# Mutating a minibinder against an Actinomycetes DUF3846 protein

The target was a DUF3846 domain-containing protein from Actinomycetes.

Target sequence: MSNLFRAVTIDVDGNAEAVQWDTTTGTLTHLQQAVGGLVDLVALHEHVTMWVNDEGIVKGMPMNIVATSIARGFGFTHQPYFGTAVFTGGGDEEGETLGLSEQHVEALMNLARLAQLQLA

Starting minibinder sequence: MSLEEVSDLFLKRLLSKLKIIGKASEEEIEKAKEAAGLDLEEISEENPPVYEASDEEFEQFKEMAKSKNMKVAPIDENSLLIITSDGEAVVIRR

Computed backbone of the complex, before any changes:
């Protein structure tokens, strides 16, 4: 396996998981599997992108309180987000989605812990 | 905001919900800095506030101490030193 792609998933119960994907054949399939359907993206920061189901409300997915809280921290305060959220890196110069650095994985895992503690 | 700044924001919001139960001595802080070794810098605050934490909160802070992106150091079995990215120090105590 020659392509190490790091991501963090946060489910609707607030469980955060660091994952590593084999993206030899592309990233989109992994994103779609993680969110349970077609994806929508939120560019939270140059190096941090959040992905959610693009039909989460219509499909009746629960609000993701932890992911919504994180997005609000980055300034995205006008809407909630639904279903499992996936965090990746930004885009490269060709627009391909990058994985997270190891440091950003650790930071996001800790941010999820902080968000959970705030909400308790 | 950068990821680091968002993390600091969340930490400060959490602390605002916790009860301050005292101040840490400079001796406690110096011991924690020495025991932790890396990632600790000179603290401008002589007597950082001590916040009361539940057992669950304390364990989560301990997990964060294992990561290099958060400056957390044990003082003793029941106390943790946390240094924010802007260099402010606080103590979490269960």
């Amino acid at each position: 396996m020659s392509n190490l792609f790091r991501a963090v998933t946060i489910d609707v119960d607030g469980n955060a998981e660091a994952v590593q994907w084999d993206t030899t054949t592309g990233t989109l399939t992994h994103l779609q599997q993680a969110v349970g359907g077609l994806v929508d993206l939120v560019a939270l920061h140059e190096h941090v992108t959040m992905w959610v189901n693009d039909e989460g409300i219509v499909k009746g997915m629960p609000m993701n309180i932890v992911a919504t809280s994180i997005a609000r921290g980055f300034g995205f305060t006008h809407q909630p987000y639904f279903g499992t959220a996936v965090f990746t890196g930004g885009g490269d110069e060709e627009g391909e989605t990058l994985g997270l650095s190891e440091q950003h994985v650790e930071a996001l895992m800790n941010l999820a812990r902080l968000a959970q503690l705030q909400l308790a | 905001m950068s990821l680091e700044e968002v993390s600091d924001l969340f930490l400060k919001r959490l602390l605002s919900k916790l009860k301050i139960i005292g101040k840490a001595s400079e001796e406690e802080i110096e011991k924690a800095k020495e025991a932790a070794g890396l990632d600790l810098e000179e603290i401008s605050e002589e007597n950082p506030p001590v916040y009361e934490a539940s057992d669950e909160e304390f364990e989560q802070f301990k997990e964060m101490a294992k990561s290099k992106n958060m400056k957390v150091a044990p003082i003793d079995e029941n106390s943790l030193l946390i240094i924010t990215s802007d260099g402010e120090a606080v103590v979490i105590r269960r």

All structures and outcomes here came from computed predictions of the interface, and no affinity was measured.

## S7L + Q60W

S7L + Q60W was predicted to destabilize the complex, so the starting design remained the baseline. In the binder's first helix, Ser7 had only grazed the target, whereas Leu7 packed against target Ala107, Asn110, Leu111 and Leu114. In the third helix, Trp60 kept Gln60's contact with target Leu117 and added Arg113 and Gln116. However, binder Phe10 lost target Ile70, and binder Glu57 lost target Leu117. The added bulk may have disturbed the fit elsewhere.

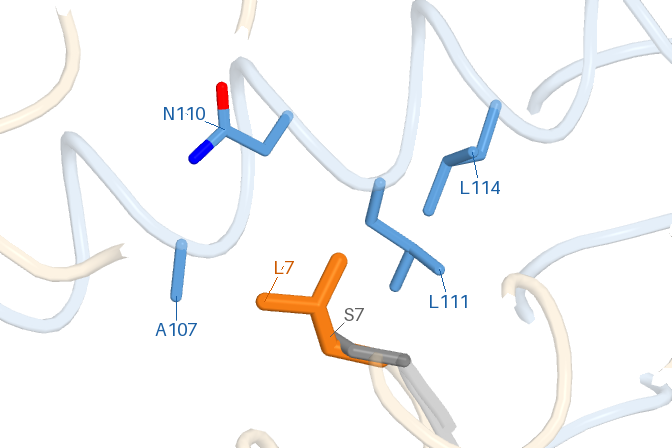
S7L beside target Ala107, Asn110, Leu111 and Leu114, with the old side chain in gray, the new one in orange and target residues in blue. In every panel, a dashed line is a polar contact in that particular model; the text goes by what most predictions agree on, which may be fewer bonds.

## L9I + K17H

The L9I + K17H variant was expected to be a weaker binder than the baseline. Position 9 in the first helix made no lasting target contact as either leucine or isoleucine. Binder Lys17 had hydrogen-bonded to the backbone of target Gln118, and His17 lost that bond, plausibly because histidine lacks lysine's long, flexible reach.

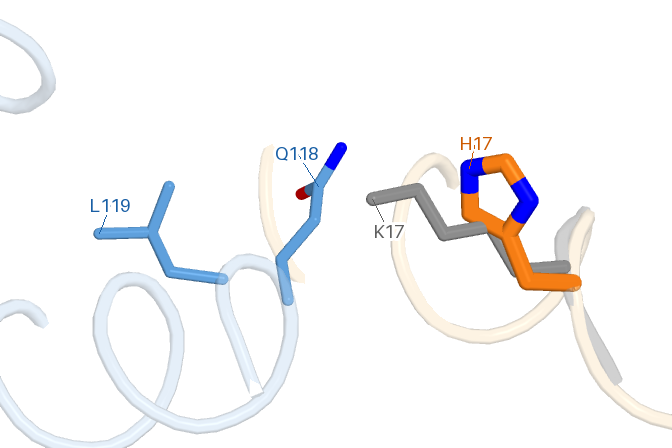
K17H with target Gln118 and Leu119.

## L11K + F61M

Together, L11K + F61M were predicted to destabilize the complex severely. Binder Leu11 had rested against target Leu114, and binder Phe61 against target Leu117. The variant could not be placed reliably, so its contacts were unknown. A charge beside a target leucine could have been costly, as could trading a rigid ring for a flexible chain.

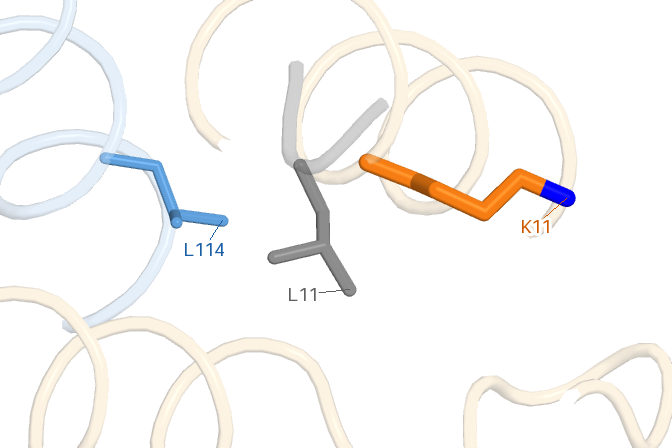
L11K near target Leu114, with the variant overlaid on the baseline pose.

## K17E + M64L

A much weaker binder was expected from K17E + M64L. Met64, in the binder's third helix, had lain against target Asn110, Arg113 and Leu114, where a branched leucine might fit less easily. Glutamate at position 17 could not donate the hydrogen bond that lysine had offered the backbone of target Gln118. With no dependable model of the complex, both explanations remained inferences.

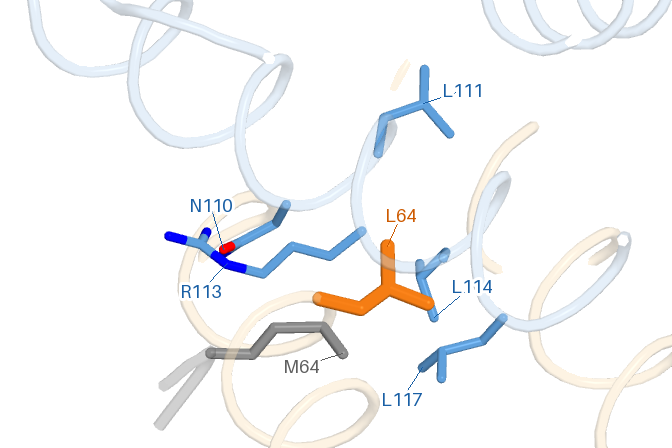
M64L superimposed on the baseline pose, among target Asn110, Leu111, Arg113, Leu114 and Leu117.

## F10W + S67Y

F10W + S67Y was predicted to destabilize the complex greatly. Binder Phe10 had occupied a broad patch that included target Ile70, Gly73, Leu111 and Leu114, while Ser67, in a binder loop, had hydrogen-bonded to target Asn110. Both replacements were larger and may have crowded the interface, although the variant's placement was too uncertain to show this.

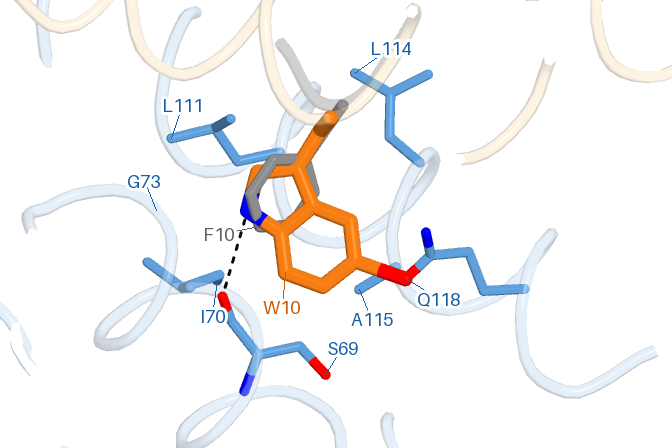
F10W amid target Ser69, Ile70, Gly73, Leu111, Leu114, Ala115 and Gln118.

## V6A + E57D

With V6A + E57D, the design was expected to be a far weaker binder. Binder Val6 had nestled against target Gly73, Phe74 and Leu111, and binder Glu57 had touched target Leu117. No convincing bound arrangement emerged. Both mutations shortened a side chain, perhaps leaving these largely nonpolar surfaces poorly covered.

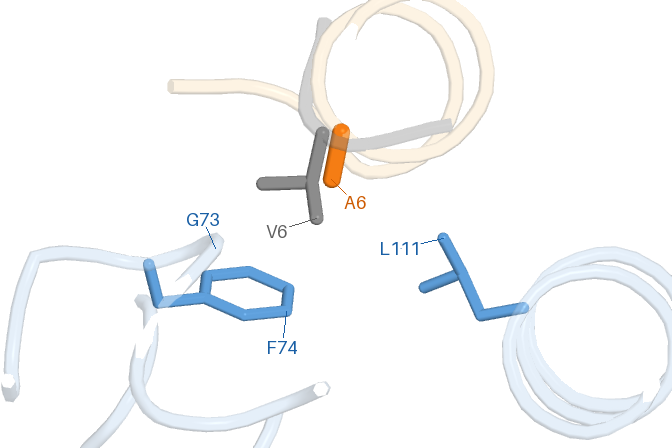
V6A facing target Gly73, Phe74 and Leu111.

## M1F + M64Y

The pair M1F + M64Y was predicted to destabilize the complex sharply. Met1, at the binder's N-terminus, had only brushed target His45, Gly73 and Phe74, whereas binder Met64 had been seated against target Asn110, Arg113 and Leu114. A stiff tyrosine ring might not suit that space, but the new contacts could not be determined.

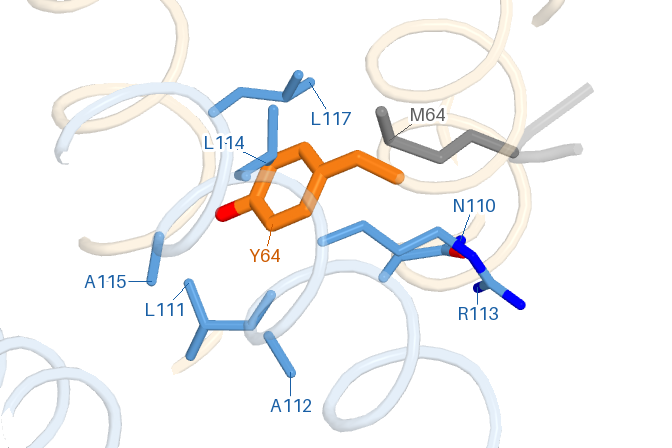
M64Y laid onto the baseline pose, near target residues including Asn110, Arg113 and Leu114.

## F10L + S67G

The variant carrying F10L + S67G was expected to be a much weaker binder than the baseline. It removed both the binder's aromatic ring from the patch around target Ile70 and Leu111 and the hydroxyl that had bonded to target Asn110. The prediction gave no trustworthy orientation, leaving it unclear whether either loss was responsible.

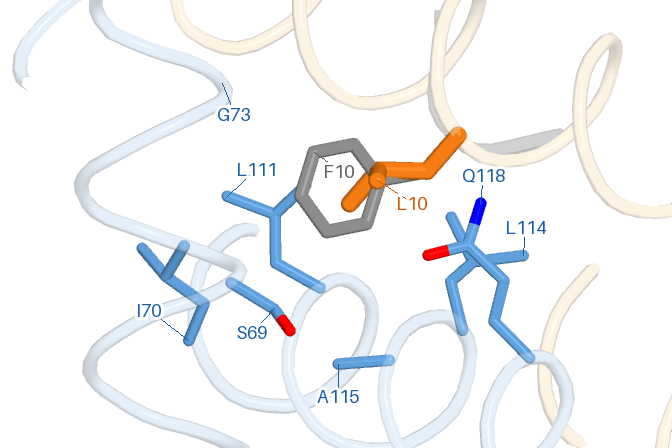
F10L with target Ser69, Ile70, Gly73, Leu111, Leu114, Ala115 and Gln118.

## M1P + R13Q

M1P + R13Q was predicted to stabilize the complex, and both mutations entered the baseline. Binder Pro1 packed against target Phe74, which Met1 had only skimmed. In the first helix, Gln13 kept Arg13's contact with target Gln118 and added a hydrogen bond to it. Proline rings often sit well on aromatic faces, and glutamine amides can both donate and accept hydrogen bonds, so either mutation could have helped.

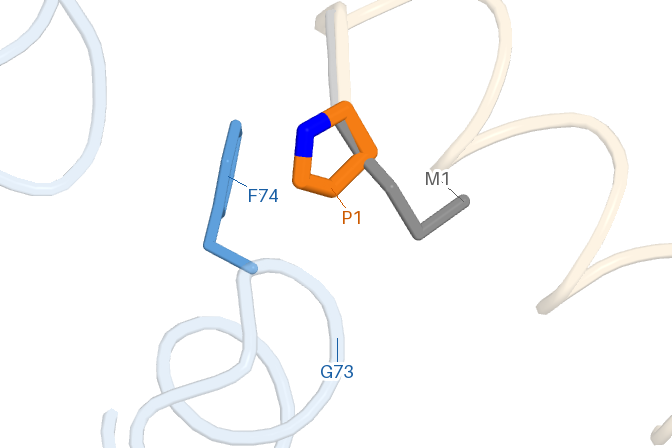
M1P next to target Gly73 and Phe74.

## V6L + E57N

Against the new baseline, V6L + E57N was expected to give a weaker binder. Binder Leu6 met target Gly73, Phe74 and Leu111 as valine had, and position 57 stayed at the fringe of target Leu117. Elsewhere, binder Leu3 lost target Val48, binder Phe10 lost target Gly73, and the Gln13 hydrogen bond disappeared. The longer leucine may have nudged the first helix out of its seat.

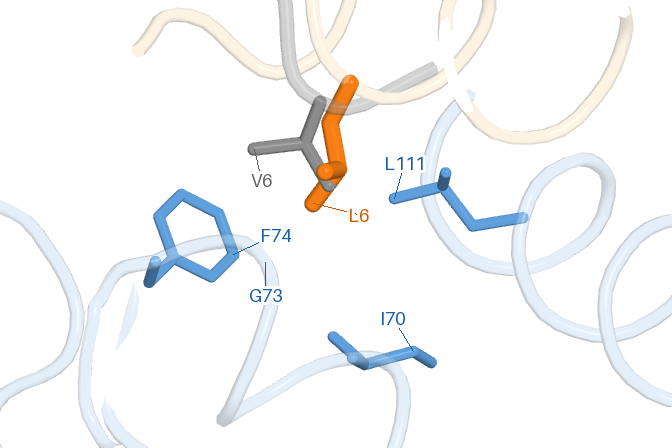
V6L beside target Ile70, Gly73, Phe74 and Leu111.

## F10M + K68M

Introducing F10M + K68M was predicted to destabilize the complex severely. Binder Phe10 had bridged the target helices bearing Ile70 and Leu111, while Lys68 in the binder loop had scarcely reached target Glu106. Methionine's flexibility at position 10, or the loss of a positive charge near the glutamate, might have mattered, but there was no reliable structure to check.

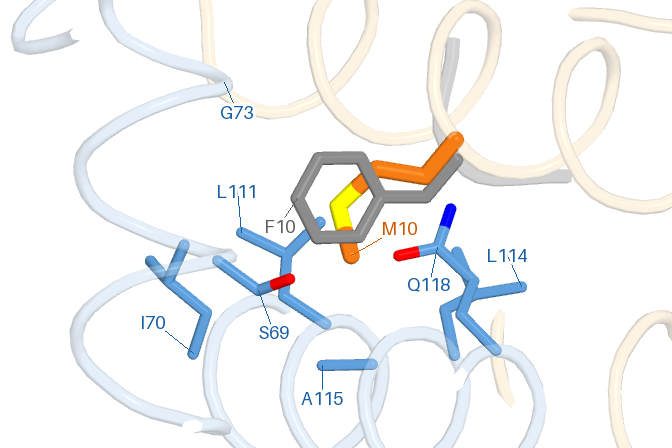
F10M among target residues including Ile70, Gly73, Leu111 and Leu114.

## L14M + S67A

The L14M + S67A design was expected to be a far weaker binder. Leu14, in the binder's first helix, had leaned on target Leu117, and binder Ser67 had touched target Glu106 while hydrogen-bonding to Asn110. Alanine lacked the hydroxyl, and methionine altered the hydrophobic shape. The binding mode was unresolved, so neither could be singled out.

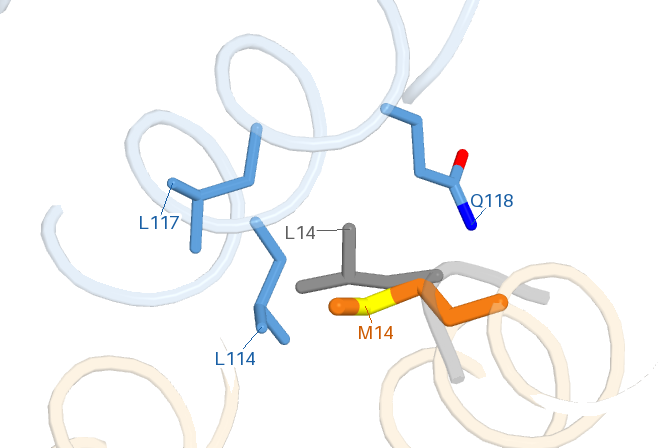
L14M alongside target Leu114, Leu117 and Gln118.

## P1Y + N69Y

P1Y + N69Y was predicted to destabilize the complex. Binder Tyr1 retained proline's contact with target Phe74. In the binder loop, Asn69 had hydrogen-bonded to the backbone of target Gln103 and packed against Glu106 and Ala107, but Tyr69 kept only Ala107. Binder Leu3 also lost target Leu108. A small amide seemed better suited than a large ring to the polar edge around target Gln103.

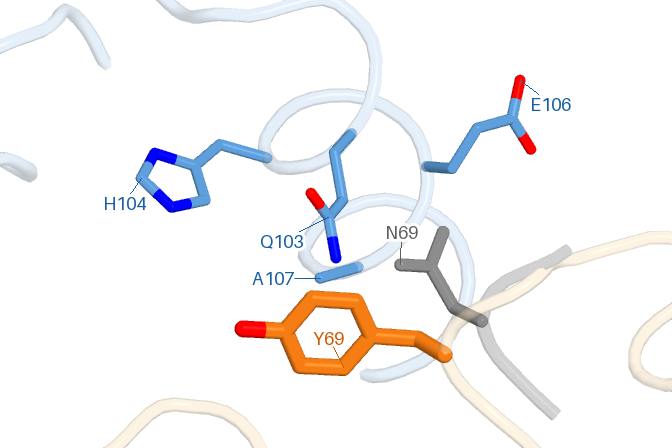
N69Y with target Gln103, His104, Glu106 and Ala107.

## L11V + K68Y

Combining L11V + K68Y was expected to yield a much weaker binder. In this baseline, binder Leu11 made only glancing contact with target Leu114, as did binder Lys68 with target Glu106. The variant found no credible placement, a result those marginal contacts did not explain. Valine's low helix propensity was one possible factor.

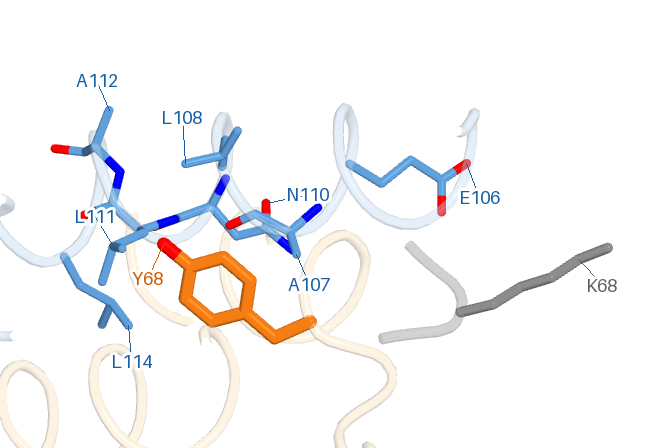
K68Y overlaid on the baseline pose, near target residues including Glu106, Ala107 and Asn110.

## S2N + L3H

S2N + L3H was predicted to destabilize the complex greatly. Binder Ser2 had hardly engaged the target, but Leu3, at the start of the first helix, had sat among target Val48, Phe74, His104, Ala107 and Leu108. Polar histidine probably suited this mostly hydrophobic pocket poorly, though the model was too uncertain to reveal either new residue's contacts.

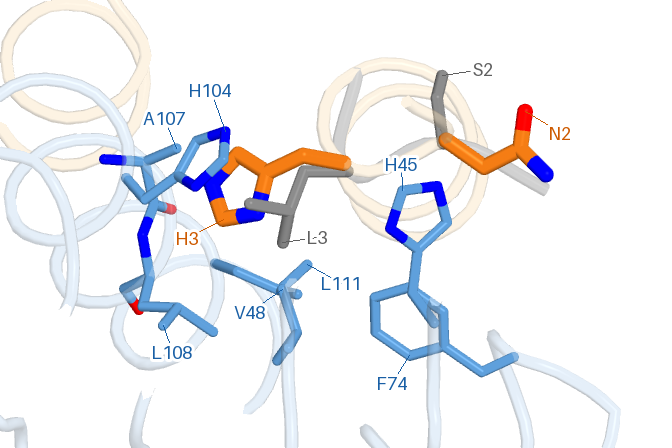
S2N + L3H superimposed on the baseline pose, with target residues including His45, Val48, Phe74 and His104.

## L3F + K68N

A weaker binder was expected from L3F + K68N. Binder Phe3 kept all of leucine's partners and also reached target Leu111, while binder Asn68, like lysine, only grazed target Glu106. The contacts offered no clear explanation. The ring may have fitted too tightly, or the lysine's charge may have been useful at a distance.

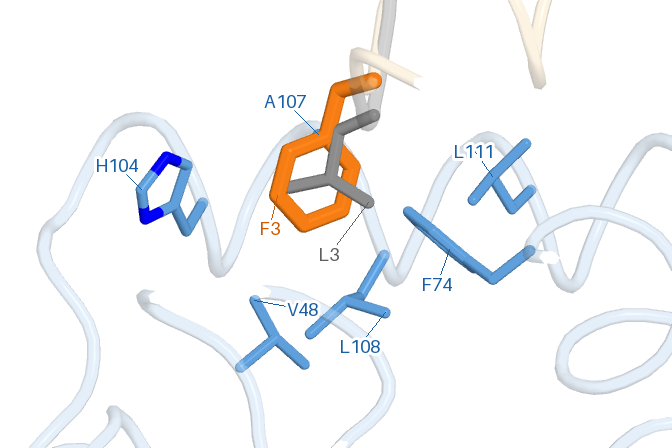
L3F among target Val48, Phe74, His104, Ala107, Leu108 and Leu111.

## S67N + N69F

The loop mutations S67N + N69F were predicted to destabilize the complex. Binder Asn67 preserved serine's interactions with target Glu106 and Asn110. Binder Phe69 lay against target Gln103 and Ala107 but gave up asparagine's hydrogen bond to the Gln103 backbone, as tyrosine had, suggesting that this bond was valuable. The binder also lost its Gln13 hydrogen bond, Leu3's contact with target Leu108 and Met64's with target Arg113.

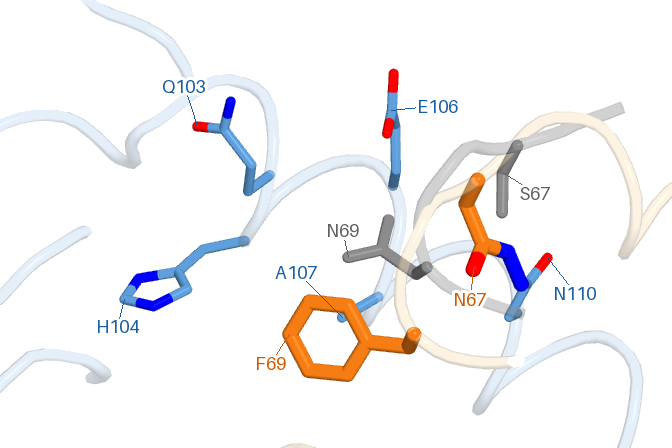
S67N + N69F beside target Gln103, His104, Glu106, Ala107 and Asn110.

## F10L + F58L

The F10L + F58L variant was expected to be a stronger binder and became the baseline. Binder Leu10 kept target Leu111 and Leu114, relinquished Ser69, Ile70, Gly73 and Ala115, and hydrogen-bonded through its backbone to target Gln118. Position 58, in the third helix, had no persistent target contact before or after.

Binder Leu3, Leu9 and Phe61 gained contacts with target His45, Gly73 and Leu114, respectively, suggesting that the helices had resettled. The binder's Gln13 hydrogen bond and Leu3's contact with target Leu108 were lost, so neither appeared essential. F10L had fared very badly alongside S67G in the starting design, so its effect may have depended on the surrounding sequence.

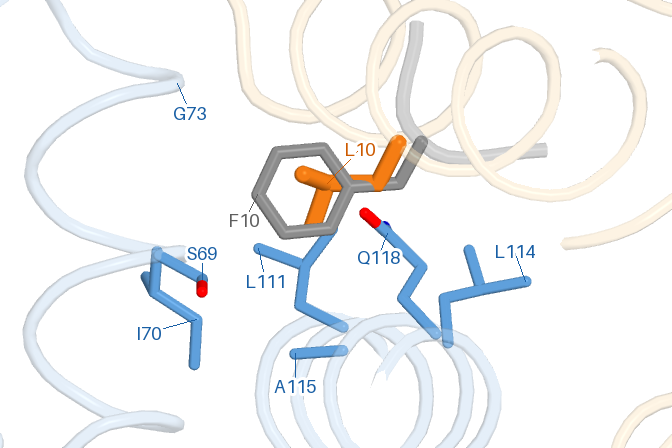
F10L facing target residues including Ile70, Leu111, Leu114 and Gln118.

## E26P + S67G

E26P + S67G was predicted to stabilize the complex, and both mutations were kept. Position 26, in the binder's second helix, had no stable target contact in either form. Binder Gly67 lost serine's hydrogen bond to target Asn110 and most of its contact with Glu106, but the backbones of binder Lys68 and Asn69 now hydrogen-bonded to that glutamate. Glycine's conformational freedom may have let the loop turn its backbone toward the carboxylate, although an indirect effect of Pro26 could not be excluded.

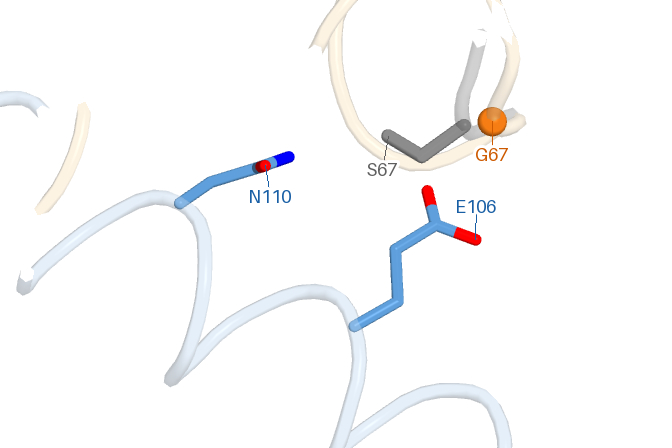
S67G with target Glu106 and Asn110.

## M1P + F10L + R13Q + E26P + F58L + S67G

The best design overall carried these six mutations. It had a confidently modelled interface and was expected to be a far stronger binder than the starting design.

Final sequence: PSLEEVSDLLLKQLLSKLKIIGKASPEEIEKAKEAAGLDLEEISEENPPVYEASDEELEQFKEMAKGKNMKVAPIDENSLLIITSDGEAVVIRR

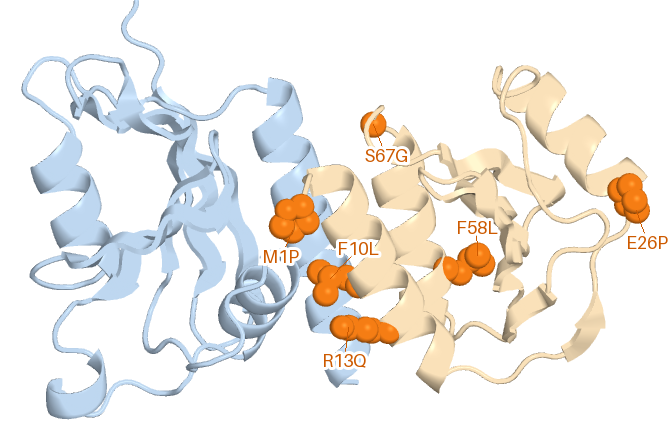
The whole final complex, with the target in pale blue, the binder in pale orange and side chains that differ from the start as orange spheres.

## What the predictions favored

The predictions favored medium-sized aliphatic side chains along the binder's first helix: Leu3 in the pocket around target Val48 and Phe74, Val6 against target Gly73, Phe74 and Leu111, Leu10 on target Leu111 and Leu114, and Leu14 on target Leu117. Binder Pro1 added packing on target Phe74, and Phe61 and Met64 from the third helix closed around target Leu114.

Polar groups were favored at the ends of this hydrophobic strip. Binder Lys17 reached the backbone of target Gln118, and binder Gln60 bonded to target Arg113. At the opposite end, a loop with Gly67 and Asn69 offered hydrogen bonds to target Gln103 and Glu106.

The predictions disfavored variants with new aromatic rings at binder positions 3, 60, 64 or 67 to 69, tryptophan or methionine at 10, histidine at 3 or lysine at 11. Every tested replacement of Val6, Lys17, Met64 or Lys68 also came in a variant predicted to bind more weakly. Because mutations always came in pairs, these preferences remained inferences, and context mattered: F10L + S67G was strongly disfavored in the starting design, yet both appeared in the best one. Overall, the models favored a snug hydrophobic face without excess bulk, held at each end by hydrogen bonds.